# Substitutions in an antibody Fv against a MarR-family regulator

The binder covered a largely helical surface, with adjoining strands and loops, on a MarR-family DNA-binding transcriptional regulator from Thalassospira. It was an antibody Fv of 223 residues, numbered here sequentially along each chain. All structures and binding outcomes were computational predictions, and none was measured.

Target sequence: MKSEKSEFDLHRFLPFLMHHASEKVSLGFRDIYRDRYRMTRSEWRVLATLGQYGALTATEIVTHTGLHKTKVSRAVFSIEQRRWLRRAQNENDRRVHRLELTSQGQSAFQSLCEAGVAYDKKVRDFLGDADFKRLSDLLTKLNDL

Starting design: VH: QVQLQESGPGLVKPSETLSLTCTVSGFDIRFADLHWVRQAPGKGLEWLGVIRPYLGTYYNTPFTSRLTISVDTSKNQFSLKLSSVTAADTAVYYCARFYSSYLDHWGQGTLVTVSS VL: EIVLTQSPDFQSVTPKEKVTITCRASQSVDTNLHWYQQKPDQSPKLLIKHASTLASGIPSRFSGSGSGTDFTLTINSLEAEDAATYYCQQNSGYSWTFGQGTKLEIK

Predicted structure:
């Protein structure tokens, strides 16, 4: 024993802990948009970005989401096939199009926002209010690392 | 508990630069679209511009040569500078947060008078 | 640029009456149109989002309808506290514009 005091332990390594906690929490919400609309995570992230920020070009969605341009292109195509977004030519560059939610897309986004509020409350109830606030504050602080 | 509060001089001389600051609390400024809107006395609302996360600034066309919007994340503040002001720039200036495709929280507004 | 034209510019109204305010967009904004109330010496306050959805805390006497280019704000039984200026606002396609405003006064 073997008290390996300075020895690296992957399961106590903060990046590993954060990755696994993030995946677990994200999977709970993913089941909602997958079951309700058969959406992928990339499709949800593109939908939510357009719903939150309004009209954007595909390049701006890539910048905002951090998704690879191929994933954005596939998600945009899928959402457009549902008639949940439309394209308009960008006045400043005729080779690019602005993407925005249609009324159907906005309705789907609002439905998922309501589910997201309920899901977030479920996570808050599981942790308790004090621990949830502490965790949120610490995660925000880490953005300044 | 989202709050926005405008601050700055109430009087600015013609041809000088109007400078305002919006101090925000209850949300992280890095994750929200932040707008400036003004209202001349007895007139309607006029959108000036926005600073958007990861995307930079966008200005209403008449103001592109005179307007600068910037952010200081360390102070949770964003700012407006409008150069070469005239009496036509006398207005109440509002800062506002954009959420889910609408402006959901507004500051109190601050009157700026441009007078010699 | 998308121009929003409100009607009427001004209306003097009696309490308990039904009031209708219209907003016409120069091109389709789908349902990306929102209504704000501004009382004297106050900041604007969101009333109706996405054409027809009441914002949190807004009394049910307010309602909104429409899509595309023609929109309506209705106050079914006007109260004295509803004396204010009402603005429509759109943000379709990166453009943020407001209607010119409709001022309601109590007789």
């Amino acid at each position: 024993m073997k008290s390996e005091k300075s020895e690296f332990d992957l399961h106590r390594f903060l990046p590993f802990l954060m990755h696994h906690a993030s995946e677990k929490v994200s999977l709970g919400f993913r089941d909602i948009y997958r079951d309700r609309y058969r959406m992928t995570r990339s499709e949800w992230r593109v939908l939510a970005t357009l719903g939150q920020y309004g009209a954007l070009t595909a390049t701006e969605i890539v910048t905002h989401t951090g998704l690879h341009k191929t994933k954005v292109s596939r998600a945009v195509f899928s959402i457009e096939q549902r008639r949940w977004l439309r394209r308009a030519q960008n006045e400043n560059d005729r080779r690019v199009h602005r993407l925005e939610l249609t009324s159907q897309g906005q309705s789907a986004f609002q439905s998922l926002c309501e589910a997201g509020v309920a899901y977030d409350k479920k996570v808050r109830d599981f942790l308790g209010d004090a621990d949830f606030k502490r965790l949120s504050d610490l995660l925000t602080k880490l953005n300044d690392l | 508990q989202v709050q926005l509060q405008e601050s700055g001089p109430g009087l600015v001389k013609p041809s000088e630069t109007l400078s305002l600051t919006c101090t925000v609390s209850g949300f992280d400024i890095r994750f929200a679209d932040l707008h400036w809107v003004r209202q001349a006395p007895g007139k309607g609302l006029e959108w000036l511009g926005v600073i958007r996360p990861y995307l930079g600034t966008y200005y209403n066309t008449p103001f592109t040569s005179r307007l600068t919007i910037s952010v200081d994340t360390s102070k949770n503040q964003f700012s407006l500078k409008l150069s070469s002001v005239t009496a036509a720039d006398t207005a109440v200036y509002y800062c506002a947060r954009f959420y889910s495709s609408y402006l959901d929280h507004w500051g109190q507004g601050t009157l700026v008078t441009v007078s010699s | 640029e998308i121009v929003l034209t409100q009607s009427p510019d001004f209306q003097s109204v009696t309490p308990k009456e039904k009031v209708t305010i219209t907003c016409r967009a120069s091109q389709s904004v789908d349902t990306n149109l929102h209504w704000y109330q501004q009382k004297p010496d106050q900041s604007p306050k969101l009333l109706i989002k996405h054409a027809s959805t009441l914002a949190s805390g807004i009394p049910s006497r307010f309602s909104g309808s429409g899509s595309g280019t023609d929109f309506t704000l209705t106050i079914n039984s006007l109260e004295a506290e509803d004396a204010a200026t009402y603005y429509c606002q759109q943000n379709s396609g990166y453009s943020w514009t407001f209607g010119q405003g409709t001022k309601l006064e109590i007789k």

In the starting model, the heavy-chain loops gathered around target Tyr53 and reached target Gln52, Glu60, Thr63 and His64, as well as Asn143 and Asp144 near the target's C-terminus. The light-chain loops lay against target Arg86 and the stretch from Arg98 to Gln106.

## Heavy-chain P53L

Heavy-chain Pro53, in CDR-H2, rested against target Tyr53. With P53L on the binder, predicted affinity decreased sharply relative to the starting design, which was retained. The mutant could not be placed reliably on the target, so its contacts were unknown. The compact, rigid proline may have held a loop shape that leucine could not maintain.

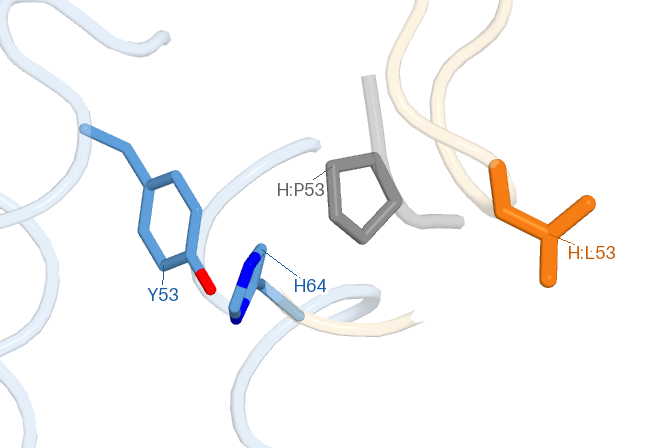
Heavy-chain P53L laid onto the earlier design's pose, with the old side chain in gray, the new one in orange, and target Tyr53 and His64 in blue. Here and below, any dashes link polar atoms that lie close in one sampled model; a bond that most other predictions lack is treated as absent in the text.

## Light-chain Y94R

Light-chain Tyr94, in CDR-L3, hydrogen-bonded to target Glu60 and lay against target Arg98. Y94R was predicted to be unfavorable for binding, and tyrosine stayed. No dependable bound arrangement emerged, but a positive charge beside target Arg98 could have been repelled.

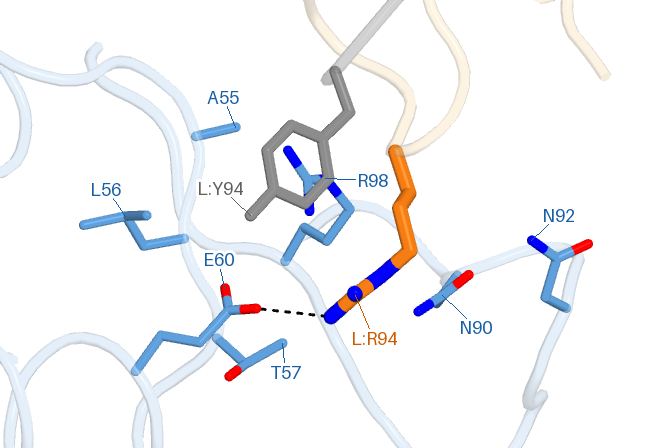
Light-chain Y94R with nearby target residues including Glu60, Asn92 and Arg98.

## Heavy-chain Y54K

Heavy-chain Tyr54, in CDR-H2, leaned on target His64. The Y54K mutant was predicted to bind more tightly than the starting design and became the best design so far. Lysine hydrogen-bonded to the backbone of target His64, and heavy-chain Ser100 gained a hydrogen bond to target Gln52, although heavy-chain Asp33 eased away from target Tyr53. A flexible amine may have suited this helical edge better than a bulky ring.

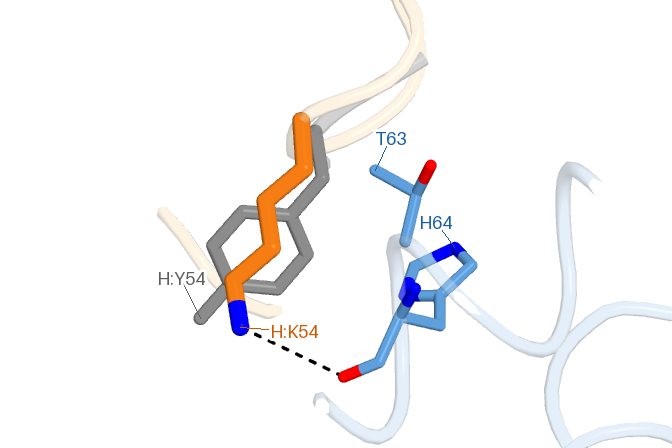
Heavy-chain Y54K beside target Thr63 and His64.

## Heavy-chain S100Q

Heavy-chain Ser100, in CDR-H3, hydrogen-bonded to target Gln52 through both backbone and side chain. For S100Q, predicted binding was steady, and the substitution was not kept. Glutamine preserved the bond between the backbones and packed against target Gln52 and Phe109, while heavy-chain Ser101 lost bonds to target Gln52 and Gly54. The added packing may simply have offset the lost hydrogen bonds.

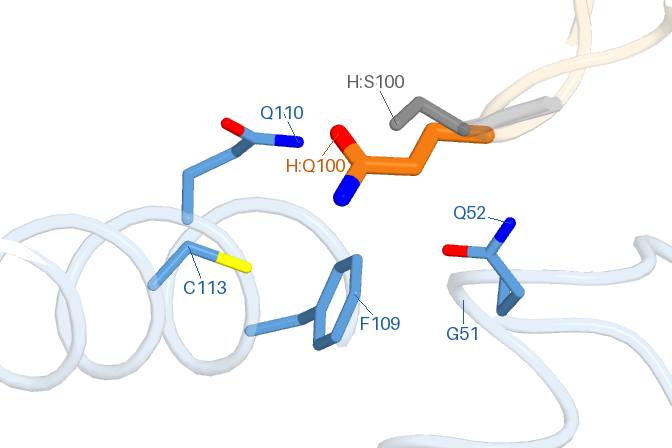
Heavy-chain S100Q with target residues including Gln52 and Phe109.

## Heavy-chain F31I and L55D

Heavy-chain Phe31, in CDR-H1, bonded through its backbone to target Tyr53, and heavy-chain Leu55, in CDR-H2, sat against target Glu60, Thr63 and His64. If F31I and L55D were made together, the prediction indicated, binding would be severely compromised. Neither was kept, and the mutant's position on the target was uncertain. Aspartate beside target Glu60 could have caused repulsion, but its effect was not separated from that of isoleucine.

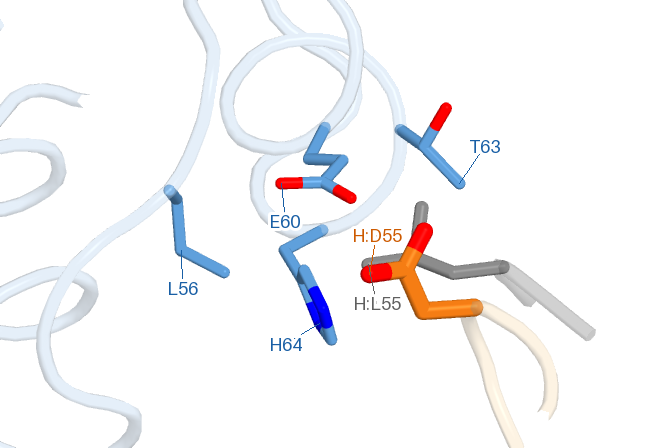
Heavy-chain L55D with target Leu56, Glu60, Thr63 and His64.

## Heavy-chain L55V

This mutant changed only heavy-chain Leu55, which spanned target Glu60, Thr63 and His64. When L55V was put into the binder, predicted affinity fell, so leucine remained. Valine packed against target Glu60 alone, and heavy-chain Lys54 lost its bond to target His64. The shorter side chain probably could not reach across this helix face.

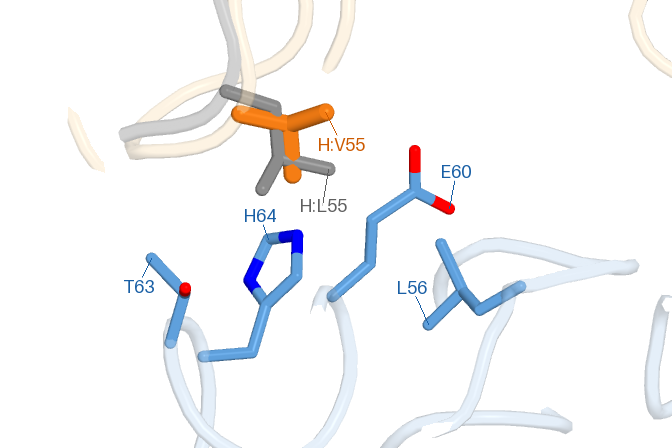
Heavy-chain L55V with target Leu56, Glu60, Thr63 and His64.

## Heavy-chain D33L and S101M

Heavy-chain Asp33, in CDR-H1, only grazed target Tyr53, whereas heavy-chain Ser101, in CDR-H3, bonded to the target backbone at Gly51, Gln52 and Gly54. With D33L and S101M, predicted affinity matched that of the best design so far, which stayed unchanged. Leucine packed against target Tyr53, but methionine gave up the serine's bonds and made little contact. A gain and a loss may have cancelled, although neither substitution was tested alone.

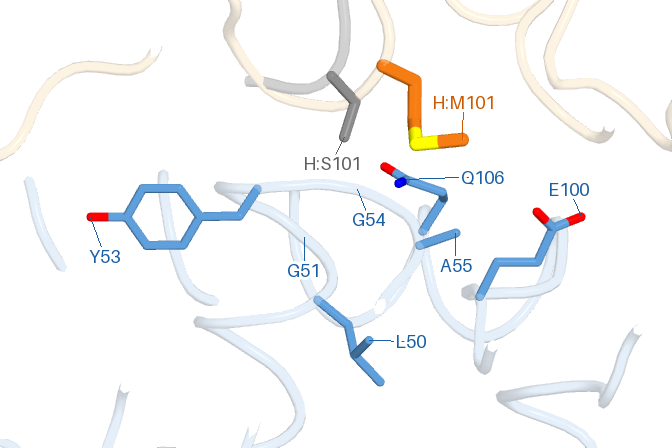
Heavy-chain S101M with target residues including Gly51, Gly54 and Gln106.

## Light-chain D30G

In the best design so far, light-chain Asp30, in CDR-L1, formed a salt bridge with target Arg86. D30G had essentially no effect on predicted binding and was not adopted. Glycine scarcely reached the arginine, while heavy-chain contacts rearranged around target Gly51 to Tyr53. The bridge may have contributed little, as is common where water competes for charged groups.

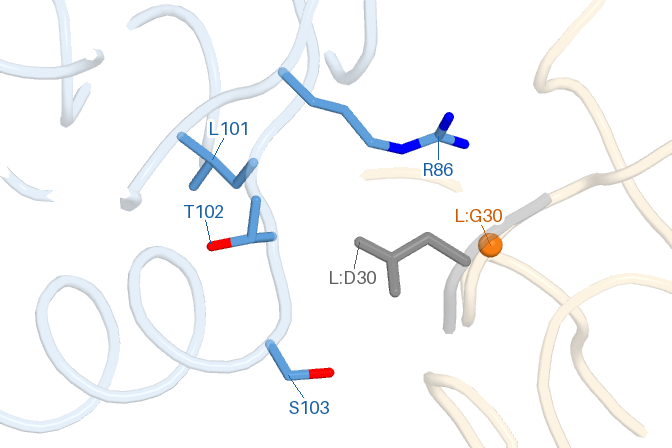
Light-chain D30G with target Arg86, Leu101, Thr102 and Ser103.

## Light-chain V29Y

Light-chain Val29, in CDR-L1, made only glancing contact with target Arg86. The modelled complex with the V29Y mutant was tighter than that with the best design so far, and the substitution was carried forward. Tyrosine merely brushed target Arg86 and Glu100, so its own contacts did not explain the gain. Elsewhere, heavy-chain Asp33 settled against target Tyr53, and heavy-chain Lys54 exchanged its bond to target His64 for packing against Thr63, suggesting an indirect effect.

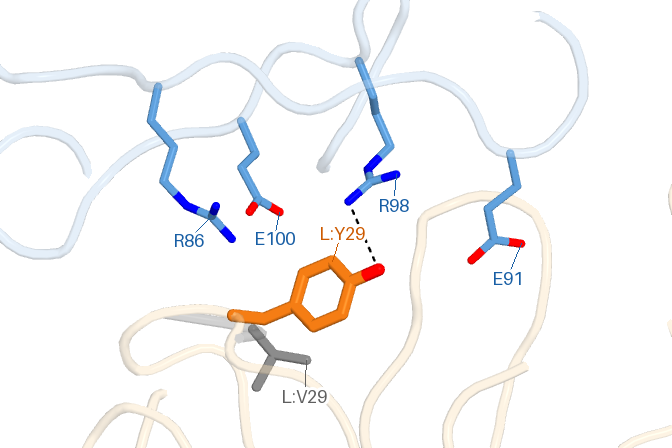
Light-chain V29Y with target Arg86, Glu91, Arg98 and Glu100.

## Heavy-chain D33Y

Heavy-chain Asp33 now lay against target Tyr53. For D33Y, predicted binding was higher, and the mutant became the best design so far. The new ring packed against target Tyr53 and His64 and hydrogen-bonded to the histidine. Heavy-chain Arg52 also traded its bond to the backbone of target Tyr53 for a salt bridge with target Glu60. Tyrosine probably suited the site by offering both an aromatic surface and a polar tip.

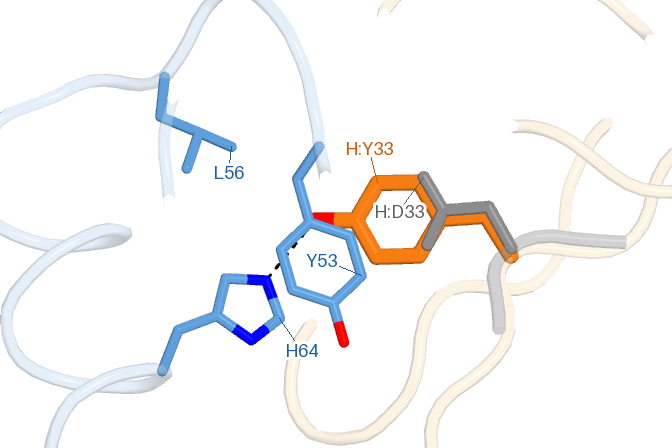
Heavy-chain D33Y with target Tyr53, Leu56 and His64.

## Heavy-chain R30K

Heavy-chain Arg30, in CDR-H1, bonded to the backbone of target Thr140, rested on target Asn143 and paired with target Asp144. If R30K were made, binding would be expected to remain about the same, and arginine was retained. Lysine kept only the salt bridge, which suggested that the other contacts added little.

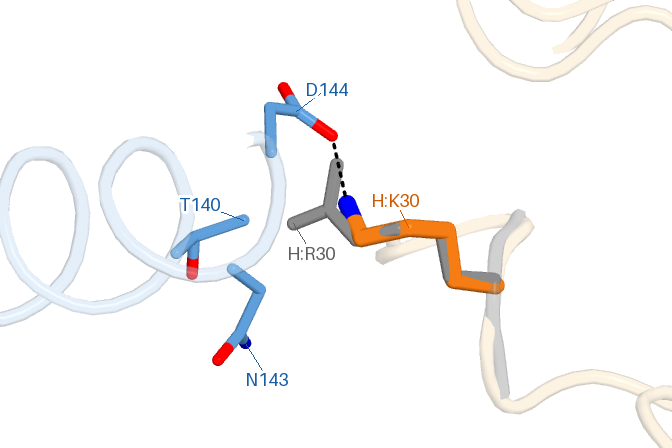
Heavy-chain R30K with target Thr140, Asn143 and Asp144.

## Heavy-chain R30G and Y58I

Heavy-chain Arg30 still engaged the target's C-terminal helix, while heavy-chain Tyr58, in CDR-H2, by now only skimmed target Glu60. When R30G and Y58I were introduced, predicted affinity held, and neither was carried forward. Neither new residue made a persistent target contact. Both positions therefore appeared peripheral, with even the salt bridge to target Asp144 dispensable in this pairing.

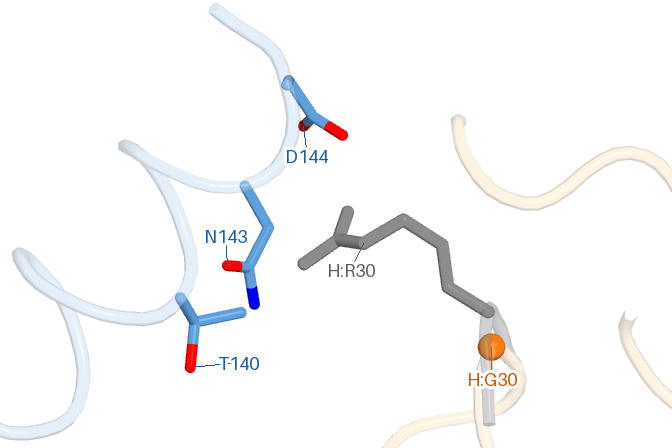
Heavy-chain R30G with target Thr140, Asn143 and Asp144.

## Heavy-chain Y33R

Heavy-chain Tyr33 bridged target Tyr53 and His64. With Y33R on the binder, predicted affinity decreased greatly relative to the best design so far, so tyrosine stayed. Arginine bonded to the backbone of target Tyr53 but lost the packing against both rings and the bond to target His64. Contacts of heavy-chain Arg30 and Phe31 changed as well. A flexible, charged side chain probably fitted this aromatic site poorly and disturbed the loop.

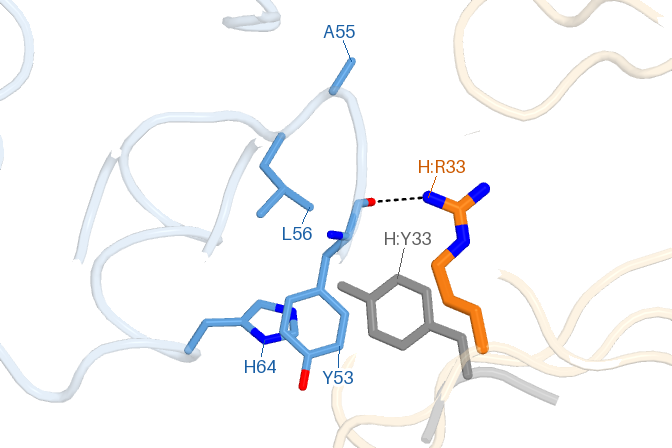
Heavy-chain Y33R with target Tyr53, Ala55, Leu56 and His64.

## Heavy-chain F98Q and light-chain Y94T

Heavy-chain Phe98, in CDR-H3, pressed against target Tyr53, and light-chain Tyr94 now lay on target Asn92 and Arg98. Together, F98Q and Y94T were predicted to be favorable, and both were kept. Glutamine hydrogen-bonded to the backbone of target Tyr53, while threonine hardly met target Arg98. The new bond was a plausible source of the gain, but this mutant alone could not apportion the credit.

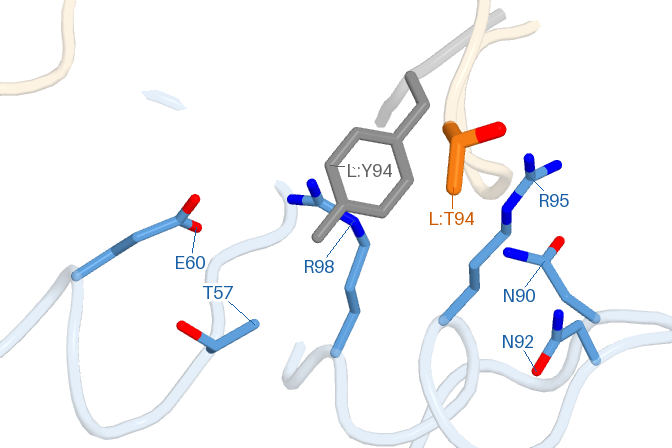
Light-chain Y94T with target residues including Glu60, Asn92 and Arg98.

## Light-chain T94Y

T94Y restored tyrosine in place of light-chain Thr94, which had minimal contact with target Arg98. The mutant was predicted to bind about as tightly as the best design so far, and threonine remained. Tyrosine packed against target Asn90 and Arg98 without evident benefit. Because this reversion isolated heavy-chain F98Q, it pointed to glutamine as the source of the preceding gain.

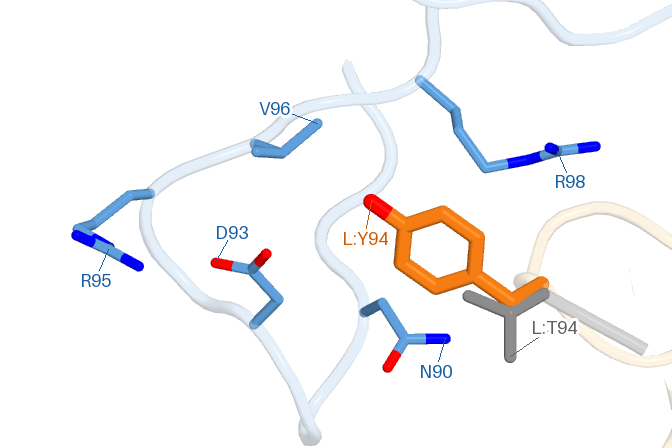
Light-chain T94Y with target residues including Asn90 and Arg98.

## Light-chain Y29N and T94N

Light-chain Tyr29 and Thr94 lightly touched target Arg86 and Arg98, respectively. For Y29N with T94N, predicted binding was steady, and the pair was not adopted. Each asparagine hydrogen-bonded to the neighboring target arginine. These bonds may have done little more than replace bonds to water.

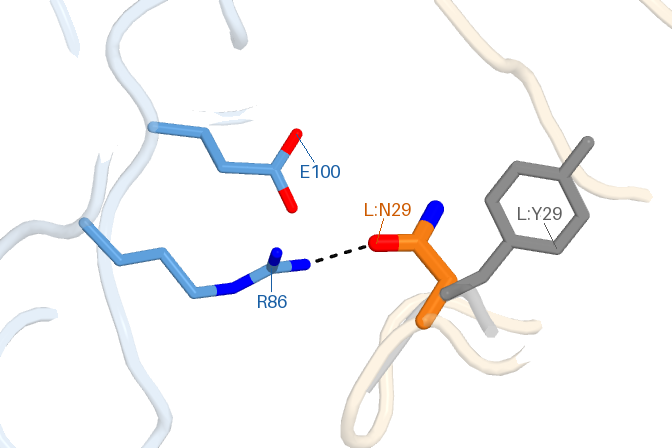
Light-chain Y29N with target Arg86 and Glu100.

## Heavy-chain Q98V and light-chain H50N

Heavy-chain Gln98 bonded to the backbone of target Tyr53, and light-chain His50, in CDR-L2, rested against target Gln106. If Q98V and H50N were made, binding would be expected to weaken, so neither was kept. Valine had no lasting target contact, and asparagine only just reached target Gln106. Either the missing hydrogen bond or the reduced packing could have been responsible.

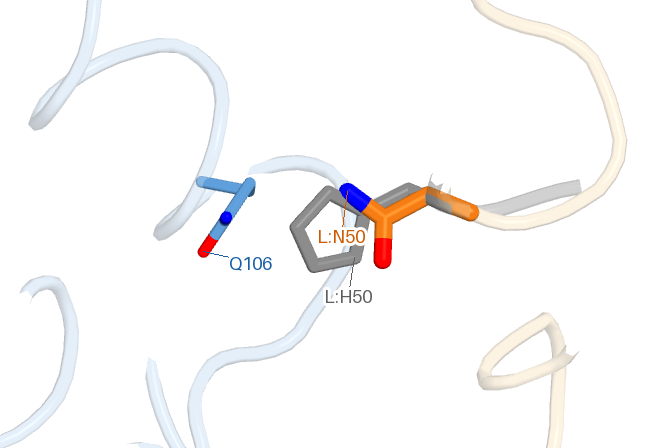
Light-chain H50N with target Gln106.

## The final design and the target's preferences

The best design overall carried heavy-chain D33Y, Y54K and F98Q with light-chain V29Y and Y94T. It was predicted to bind far better than the starting design, and its interface was modelled with confidence.

Final design: VH: QVQLQESGPGLVKPSETLSLTCTVSGFDIRFAYLHWVRQAPGKGLEWLGVIRPKLGTYYNTPFTSRLTISVDTSKNQFSLKLSSVTAADTAVYYCARQYSSYLDHWGQGTLVTVSS VL: EIVLTQSPDFQSVTPKEKVTITCRASQSYDTNLHWYQQKPDQSPKLLIKHASTLASGIPSRFSGSGSGTDFTLTINSLEAEDAATYYCQQNSGTSWTFGQGTKLEIK

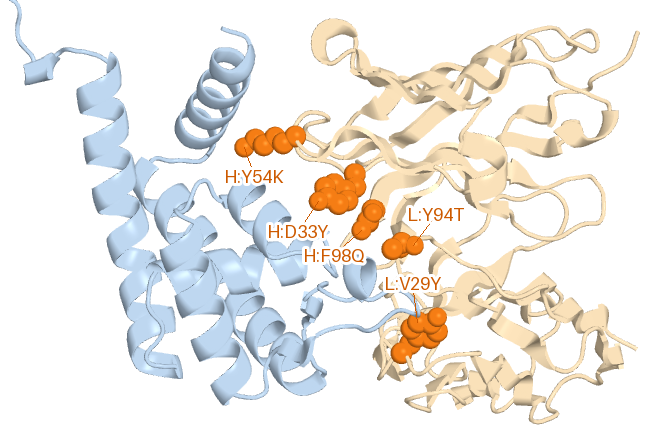
The whole final complex, with the target in pale blue, the binder in pale orange, and side chains that differ from the start as orange spheres.

The predictions favored a binder whose heavy-chain loops enclosed target Tyr53 and the adjacent helix face of Glu60, Thr63 and His64. On the heavy chain, this meant an aromatic ring with a polar tip at position 33, proline at 53, lysine over tyrosine at 54, a hydrophobic side chain with leucine's reach at 55, and glutamine at 98 to bond to the target backbone. Heavy-chain Arg52 paired with target Glu60, despite lying near target Arg98, and heavy-chain Tyr99 packed against target Gln52, but neither was varied.

Heavy-chain positions 30, 58 and 100 and light-chain position 30 tolerated the substitutions tried. Light-chain position 29 favored tyrosine over valine, although asparagine served as well in a double mutant, and light-chain position 94 accepted uncharged polar residues. Extra hydrogen bonds to target Arg86 and Arg98 brought no predicted advantage.

The predictions disfavored arginine at heavy-chain 33 or light-chain 94, leucine at heavy-chain 53 and valine at heavy-chain 55. They also argued against heavy-chain F31I with L55D, and against heavy-chain Q98V with light-chain H50N, each judged only as a pair.